Mutational analysis of a nanobody designed against a thioredoxin family protein

The starting design is a nanobody of 126 residues with no well-defined position on its target, a thioredoxin family protein from Bacillaceae. All structures and outcomes here are computed rather than measured, with each effect judged by comparing predicted interfaces.

The target sequence is: MIELQPKQWTEFTKQHGVHYVYFYTPLCGTCQLATKMLKVVGEALDVNIFSCNLNFIPEKARQYEIESVPCLTIWRDGTIIEKIYAFHSVQHLYEIIKRYE

The starting nanobody sequence is: QVQLQESGGGLVQAGGSLRLSCAASGSISSGNPMGWYRQAPGKEREFVAGIPGDGRTKYADSVKGRFTISRDNAKNTVYLQMNSLKPEDTAVYYCAVERIGSPYPGGGSIRFGVYWGQGTQVTVSS

The predicted pose of the binder on its target:
Amino acid sequence: MIELQPKQWTEFTKQHGVHYVYFYTPLCGTCQLATKMLKVVGEALDVNIFSCNLNFIPEKARQYEIESVPCLTIWRDGTIIEKIYAFHSVQHLYEIIKRYE
Amino acid sequence: QVQLQESGGGLVQAGGSLRLSCAASGSISSGNPMGWYRQAPGKEREFVAGIPGDGRTKYADSVKGRFTISRDNAKNTVYLQMNSLKPEDTAVYYCAVERIGSPYPGGGSIRFGVYWGQGTQVTVSS
């Protein structure tokens, strides 16, 4: 899983295709399990899932209307096309991401 | 509405120890996560250690086993005991108090964010 630093956002938003960004904060209780689940899914599907600590860029939470963490976002051509707040299971996340692969 | 006062920074030899303190005042409760971040010259600010309202401590891998965070809820103060210091620990250390986001989508006036302290310099000489 690749951490997005604040300075990397401009280049990230120029990327073509489908990308996955997981928003978290370090002290979010449910984020520990969510992180483990997404690492498993990323390895199983051989996809890069980016992670972003919202404590560094709280303005992105407002801009993209991120209501809570953990939140998985799916991007196409620099635009969010899906937000997932309910992480249920590894299988659930696997099926969601697989639809875009 | 939250004010943070850090102290305890300074110059120390490699292998030495320092204890940082951060006293919080204003609109804060034991439920707000508190912690420490650091920023070395030319680098991005990074998470170091934190303690949420439920008491489960979290550490960056780079400091695990060497740093210990603790919290005095009666004083709204968080402490960072830094042992076995290395030159790469040299940075400005910032106290942070996290705002809590809503668990429900669309739930009112929710603001993500962090209240930052002014920072305290830690310098570890080799």

Residues are numbered sequentially along each chain, without an antibody numbering scheme. All mutations are in the binder, and each variant is compared with the parent sequence, meaning the best design up to that point.

G50→Y/P105→N/F112→W, applied to the starting design, yields a looser predicted binder. The variant enlarges one side chain in CDR2 and another in CDR3, where it also removes a proline. Neither design can be placed reliably on the target, so contacts cannot explain the difference, and the starting sequence remains the parent.

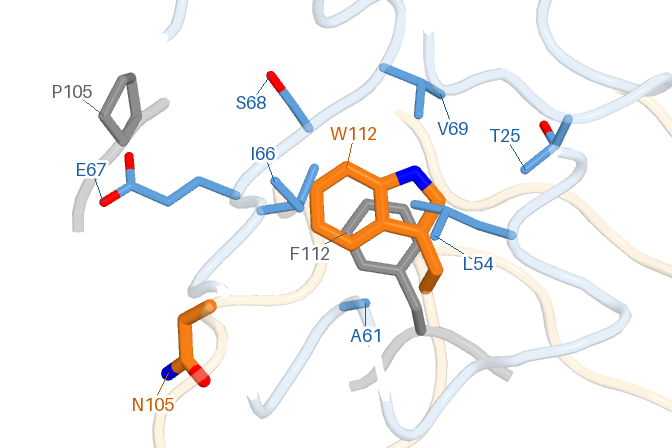
Binder mutations F112→W and P105→N are shown with target residues including L54, A61 and E67, with old side chains in gray, new ones in orange and target residues in blue. Throughout, dashed lines are the polar contacts of just the one model drawn; a bond that most other predictions lack is treated as absent in the text.

In terms of predicted binding, P52→F in CDR2 is an improvement over the parent sequence. The nanobody now takes up a defined position, with F52 resting against target L27 and G29. A larger hydrophobic side chain plausibly gives it a foothold on this target loop. The mutation is carried forward.

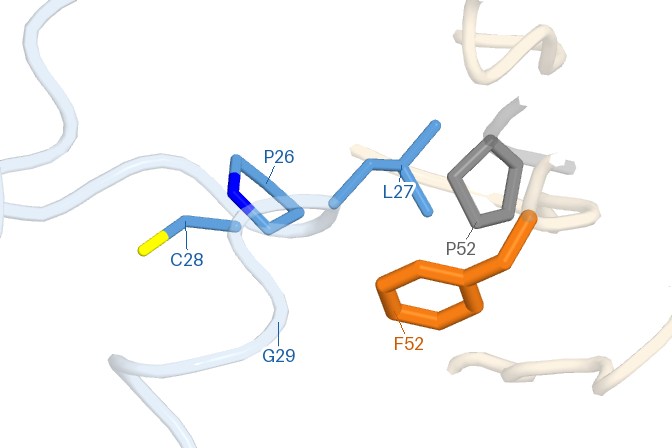
Binder mutation P52→F is shown with target P26, L27, C28 and G29.

With P33→V in CDR1, the computed outcome for binding is a steep decline. P33 lies against target L27, whereas the valine variant has no dependable placement. Both residues are nonpolar, which suggests that the shape or backbone constraint of proline matters. P33 stays.

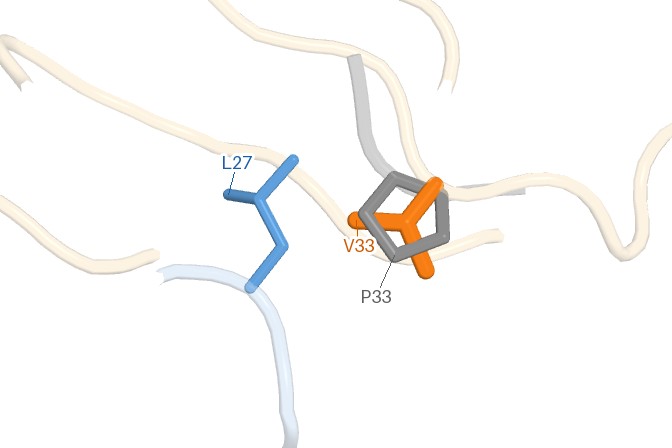
Binder mutation P33→V is shown with target L27.

G35→S/G50→D/F112→L/V114→F yields a binder expected to hold the target more loosely, and is discarded. In the parent, G35 in CDR1 and G50 in CDR2 graze target L27, while in CDR3 F112 meets target L54 and A61 and V114 meets target N55. The variant loses its defined orientation. Polar groups may be unwelcome beside the leucine, but no single mutation can be blamed.

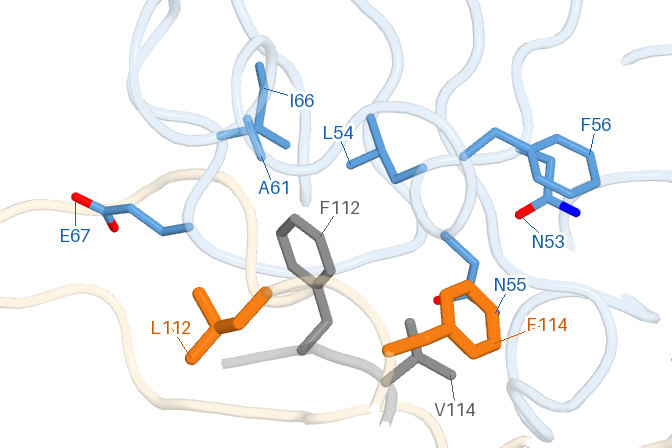
Binder mutations F112→L and V114→F are shown with target L54, N55, F56 and A61, with the variant laid onto the earlier design's pose.

For modelled binding, E98→T in CDR3 is a large step backward. E98 hydrogen bonds to target T25, N55 and the backbone of L27, and also lies against L27. With threonine, the complex is no longer well defined. The shorter, uncharged side chain probably cannot span these partners, and glutamate is retained.

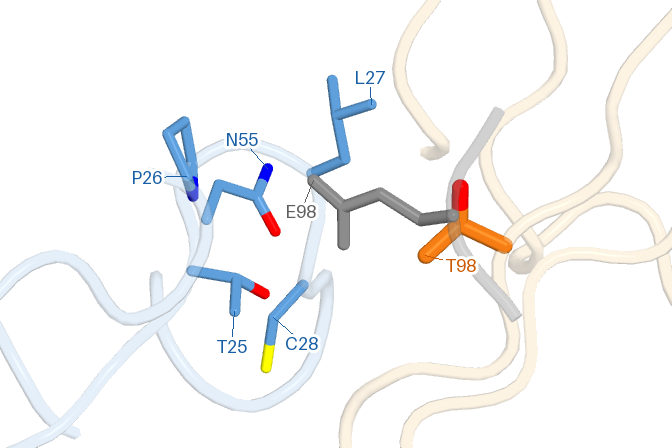
Binder mutation E98→T is shown with target T25, L27 and N55.

When K58→M is introduced in CDR2, predicted binding declines. K58 donates a hydrogen bond to the backbone of target P26, while the variant finds no settled position. Methionine is similarly long but lacks the amino group, so loss of that bond is a likely cause. The parent is unchanged.

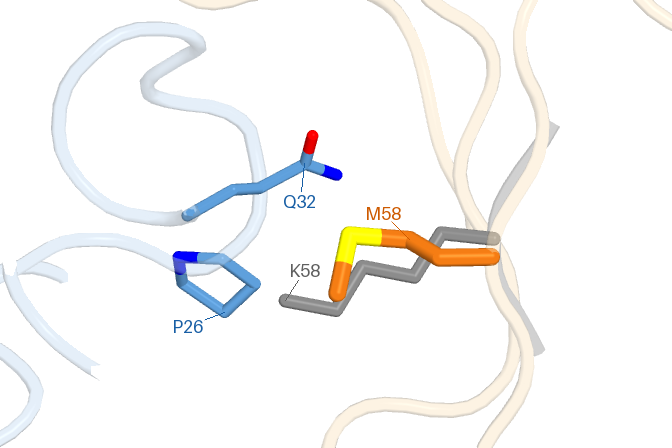
Binder mutation K58→M is shown with target P26 and Q32.

F52→I/G53→S/S102→R yields a binder predicted to be about equivalent to the parent sequence, and is not adopted. In CDR2, I52 keeps the contact with target L27 but not G29, and position 53 still has no stable partner. In CDR3, R102 newly brushes target S68. Binder F112 gains target V69, while hydrogen bonds from E98 and R111 to the target backbone disappear, so gains and losses may cancel.

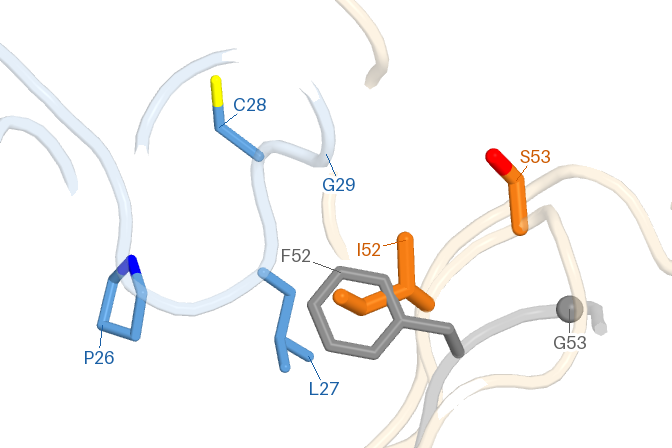
Binder mutations F52→I and G53→S are shown with target P26 through G29.

In computed binding, F112→L alone is a step backward and is set aside. The phenylalanine sits against target L54 and A61, and with leucine the nanobody's placement becomes uncertain. In this parent, the smaller side chain may cover that nonpolar patch inadequately.

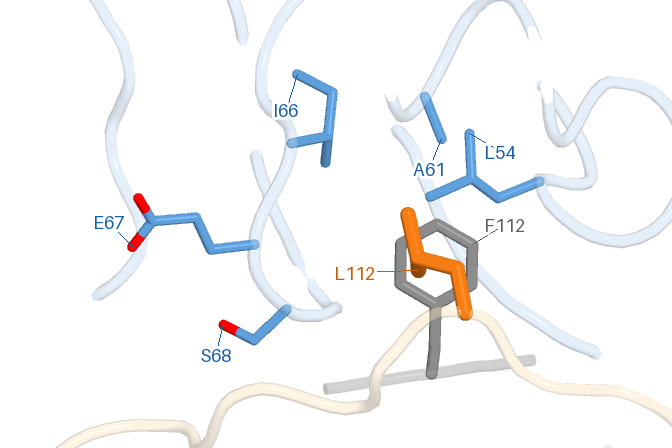
Binder mutation F112→L is shown with target L54, A61 and I66.

The combination I51→W/E98→T/R111→N brings a sharp decline in predicted binding and is rejected. In the parent, I51 in CDR2 skims target L27, E98 makes its hydrogen bonds, and R111 in CDR3 pairs backbone to backbone with target E67. The variant has no reliable arrangement. E98→T was very damaging alone and could suffice here, leaving the other two effects unknown.

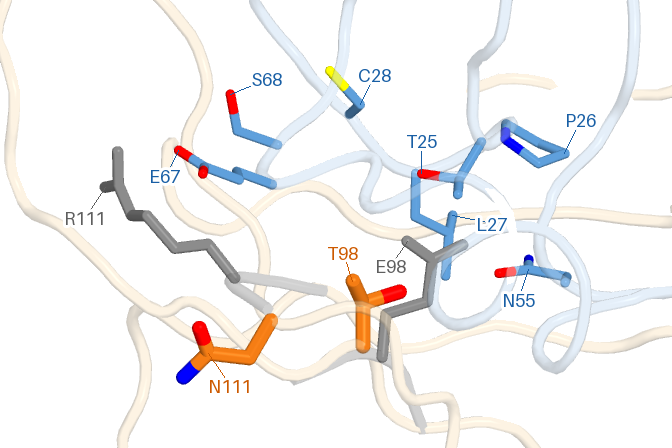
Binder mutations E98→T and R111→N are shown with target T25, L27, N55 and E67.

R99→E/Y104→G/S109→V, all in CDR3, yields a tighter predicted binder and becomes the parent sequence. Where S109 only grazed target E67, V109 forms a hydrogen bond between its backbone and that of target V69. G104 now brushes target S68, and position 99 still lacks a stable contact. Binder F52, P105 and W116 gain target C28, Y85 and F56, respectively, although E98 loses its contacts with target L27. Valine's preference for an extended backbone and glycine's flexibility may together help the loop settle.

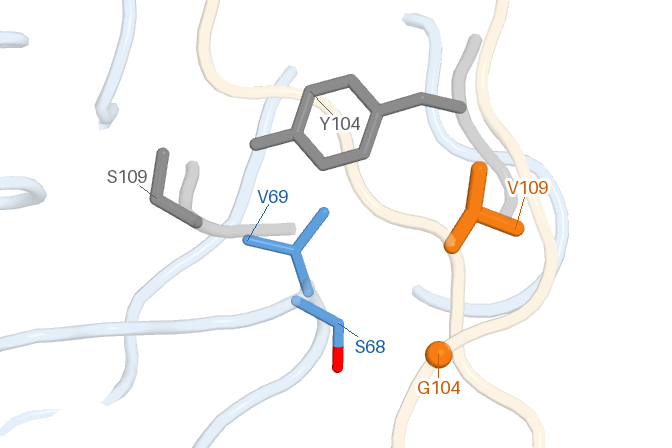
Binder mutations S109→V and Y104→G are shown with target S68 and V69, with the old binder laid onto the new pose.

In terms of modelled binding, F52→I/A96→V/G101→L is an improvement and is carried forward. I52 retains target L27 but releases C28. In CDR3, V96 comes into light contact with target L27, while position 101 remains without a partner. The nanobody shifts, so that framework Y37 hydrogen bonds to target N53 and leans on N55, and R56 in CDR2 reaches target G29. Binder E44, K58 and P105 lose target K7, P26 and Y85, respectively. The benefit may come from this repositioning as a whole.

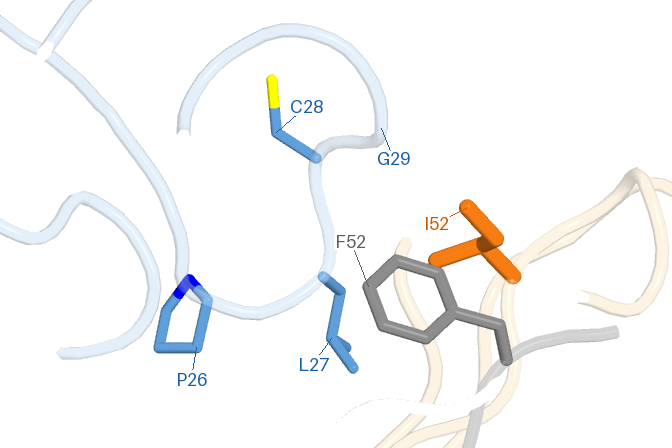
Binder mutation F52→I is shown with target P26, L27, C28 and G29.

With I52→Y, the expected outcome for binding is a large decline, so isoleucine stays. Tyrosine still meets target L27, and binder E44 gains a salt bridge to target K7, but Y37, R56 and V114 lose their packing against target N55, G29 and P58, respectively. Because phenylalanine was useful earlier, aromatic character alone is an unlikely explanation. The hydroxyl may be poorly accommodated, or the shifted interface may leave less room for a ring.

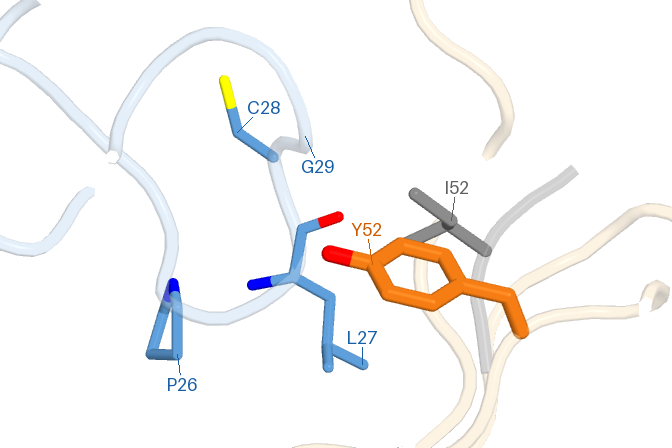
Binder mutation I52→Y is shown with target P26 through G29.

R111→I yields a binder computed to be tighter, and the parent sequence takes on this mutation. Arginine made only glancing contact with target R62, a residue of like charge, whereas isoleucine nestles against target V69. This hydrophobic pairing probably suits the site better. The nanobody shifts again, and P105 now meets target E67 and Y85 and makes a backbone hydrogen bond to S68. Meanwhile, binder F47 leaves target L27, and F112 leaves target L54 and A61.

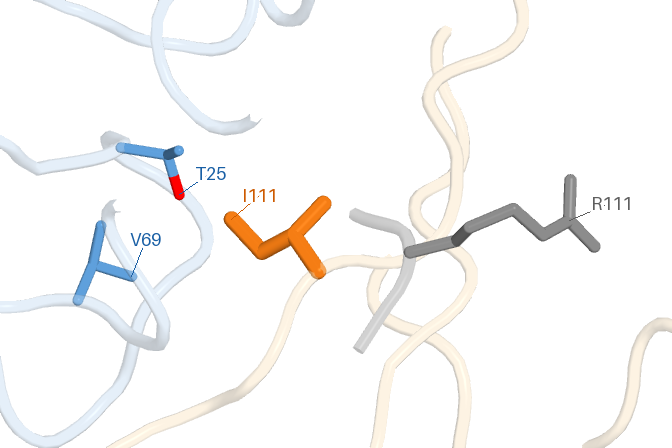
Binder mutation R111→I is shown with target T25 and V69, with the old binder laid onto the new pose.

For predicted binding, I100→V in CDR3 is neither a gain nor a loss, and the parent is kept. Neither side chain engages the target consistently, which may be why shortening it by one carbon matters little. Binder R56 loses target G29 without evident cost.

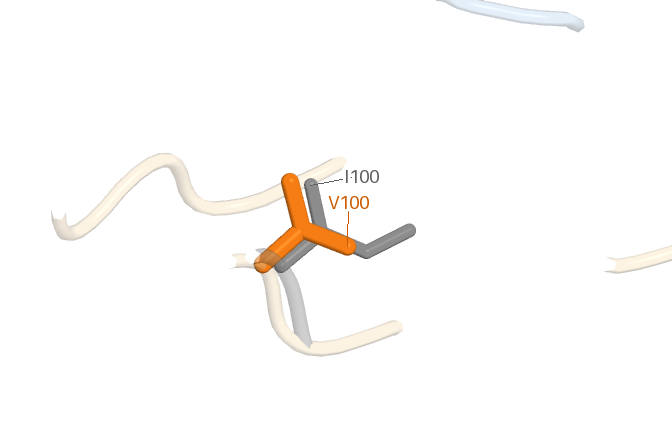
Binder mutation I100→V is shown, with no target residue close enough to be drawn.

After P33→V/I52→V/G104→L, modelled binding falls steeply, and the variant is dropped. Both valines still touch target L27, and L104 grazes target S68 as glycine did. Elsewhere, binder E98 loses its hydrogen bond to target T25, and Y37 and R56 lose their packing against target N55 and G29. New contacts from F47 and K58 to target L27, and from E98 to target N55, apparently do not compensate. P33→V is a suspect, given its earlier effect alone.

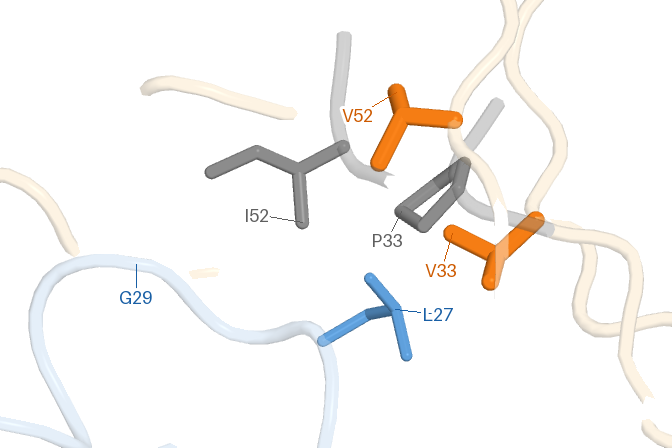
Binder mutations I52→V and P33→V are shown with target L27 and G29.

E98→D yields a looser predicted binder and is not retained. Aspartate preserves the hydrogen bonds to target T25 and N55 and the contact with L27, but no longer lies closely against T25. Binder F47 regains target L27. Since the charge is unchanged, the extra length of glutamate appears to matter.

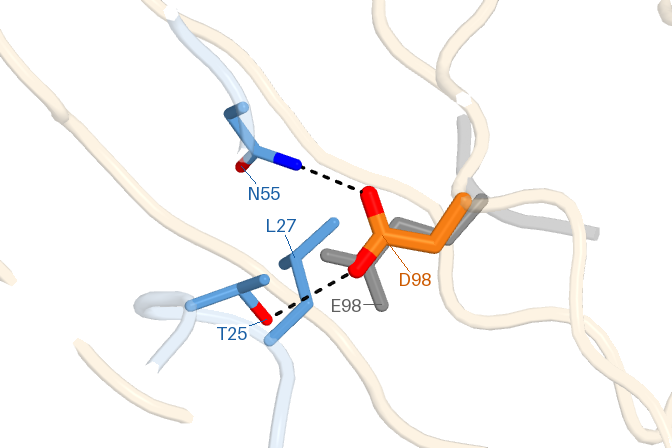
Binder mutation E98→D is shown with target T25, L27 and N55.

In computed binding, G50→L/R56→V/V109→H is a major step backward, leaving the parent in place. Beforehand, G50 skims target L27, R56 lies on target G29, and V109 pairs with the backbone of target V69. Afterward, no placement is dependable. Crowding at position 50 is possible, since every variant enlarging it fares worse, but none tests it alone.

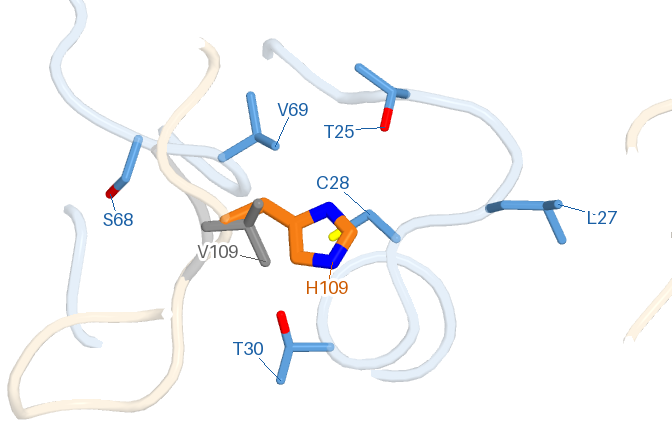
Binder mutation V109→H is shown with target C28, T30, S68 and V69.

With E98→V/G107→N/V109→Y in CDR3, predicted binding declines greatly, and the variant is rejected. V98 still touches target L27 but cannot form the hydrogen bonds to T25 and N55. Position 107 continues to brush target T30, and Y109 keeps the backbone bond to target V69 while adding contact with C28. Binder I111 and V114 also gain target L54 and P58. The lost polar bonds probably outweigh this extra packing, although the mutations are not separated.

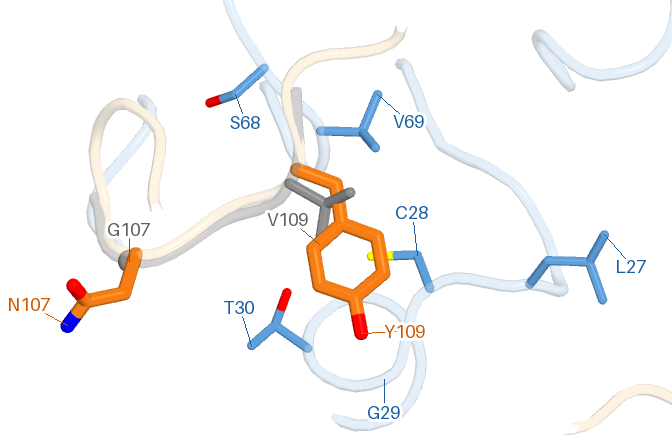
Binder mutations V109→Y and G107→N are shown with target C28, T30 and V69.

N32→D/G53→S/I100→V/F112→L yields a tighter predicted binder and is adopted. These positions span all three CDRs, and none holds a stable target contact before or after, so direct contacts do not explain the gain. Elsewhere, binder I111 gains target L54 and V114 gains target P58, while R56 loses target G29. F112→L, harmful earlier, may be tolerated now because the phenylalanine has already left its nonpolar patch.

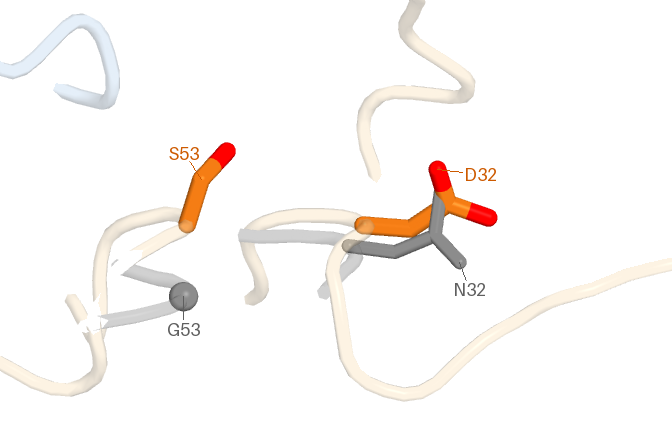
Binder mutations N32→D and G53→S are shown, with no target residue close enough to be drawn.

This variant is the best design overall, with a confidently modelled interface and far better predicted binding than the start. Relative to the starting design, it carries N32→D/P52→I/G53→S/A96→V/R99→E/I100→V/G101→L/Y104→G/S109→V/R111→I/F112→L.

Its sequence is: QVQLQESGGGLVQAGGSLRLSCAASGSISSGDPMGWYRQAPGKEREFVAGIISDGRTKYADSVKGRFTISRDNAKNTVYLQMNSLKPEDTAVYYCVVEEVLSPGPGGGVIILGVYWGQGTQVTVSS

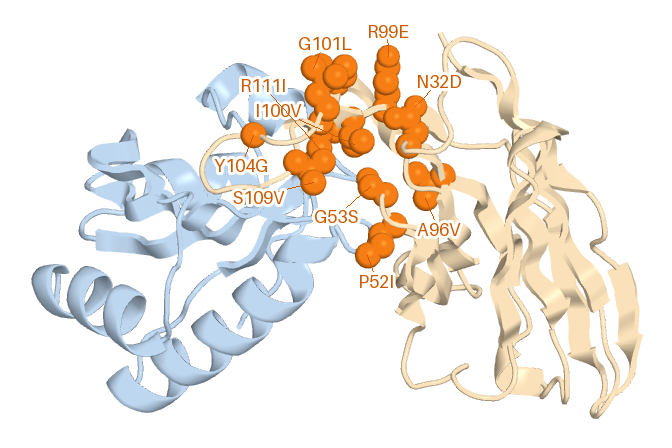
The whole final complex is shown with the target in pale blue, the binder in pale orange and the side chains that differ from the start as orange spheres.

Against this target, the predictions favor a binder that surrounds target L27 with nonpolar side chains while satisfying the polar groups nearby. Binder P33, F47 and I52 supply the nonpolar surface, with proline preferred to valine at 33 and isoleucine to tyrosine at 52. Glutamate at binder position 98 bridges target T25 and N55, and lysine at 58 donates a hydrogen bond to the backbone of target P26.

Along CDR3, the predictions favor backbone pairing between V109 and target V69, together with a hydrophobic residue at 111 against target L54 and V69. Binder P105 meets target E67, S68 and Y85, and V114 covers target N55 and P58. Framework Y37, R45 and W116 complete the interface around target N53, N55 and F56, although no variant tests their importance.

The predictions disfavor shortening or neutralizing binder E98, replacing P33 with valine, removing the amino group of K58 and placing tyrosine at 52. Enlarging G50 is suspect on weaker evidence. Added packing is no assurance of better predicted binding when hydrogen bonds are lost, and a preference such as that for phenylalanine at 112 may last only as long as the binder sits the same way.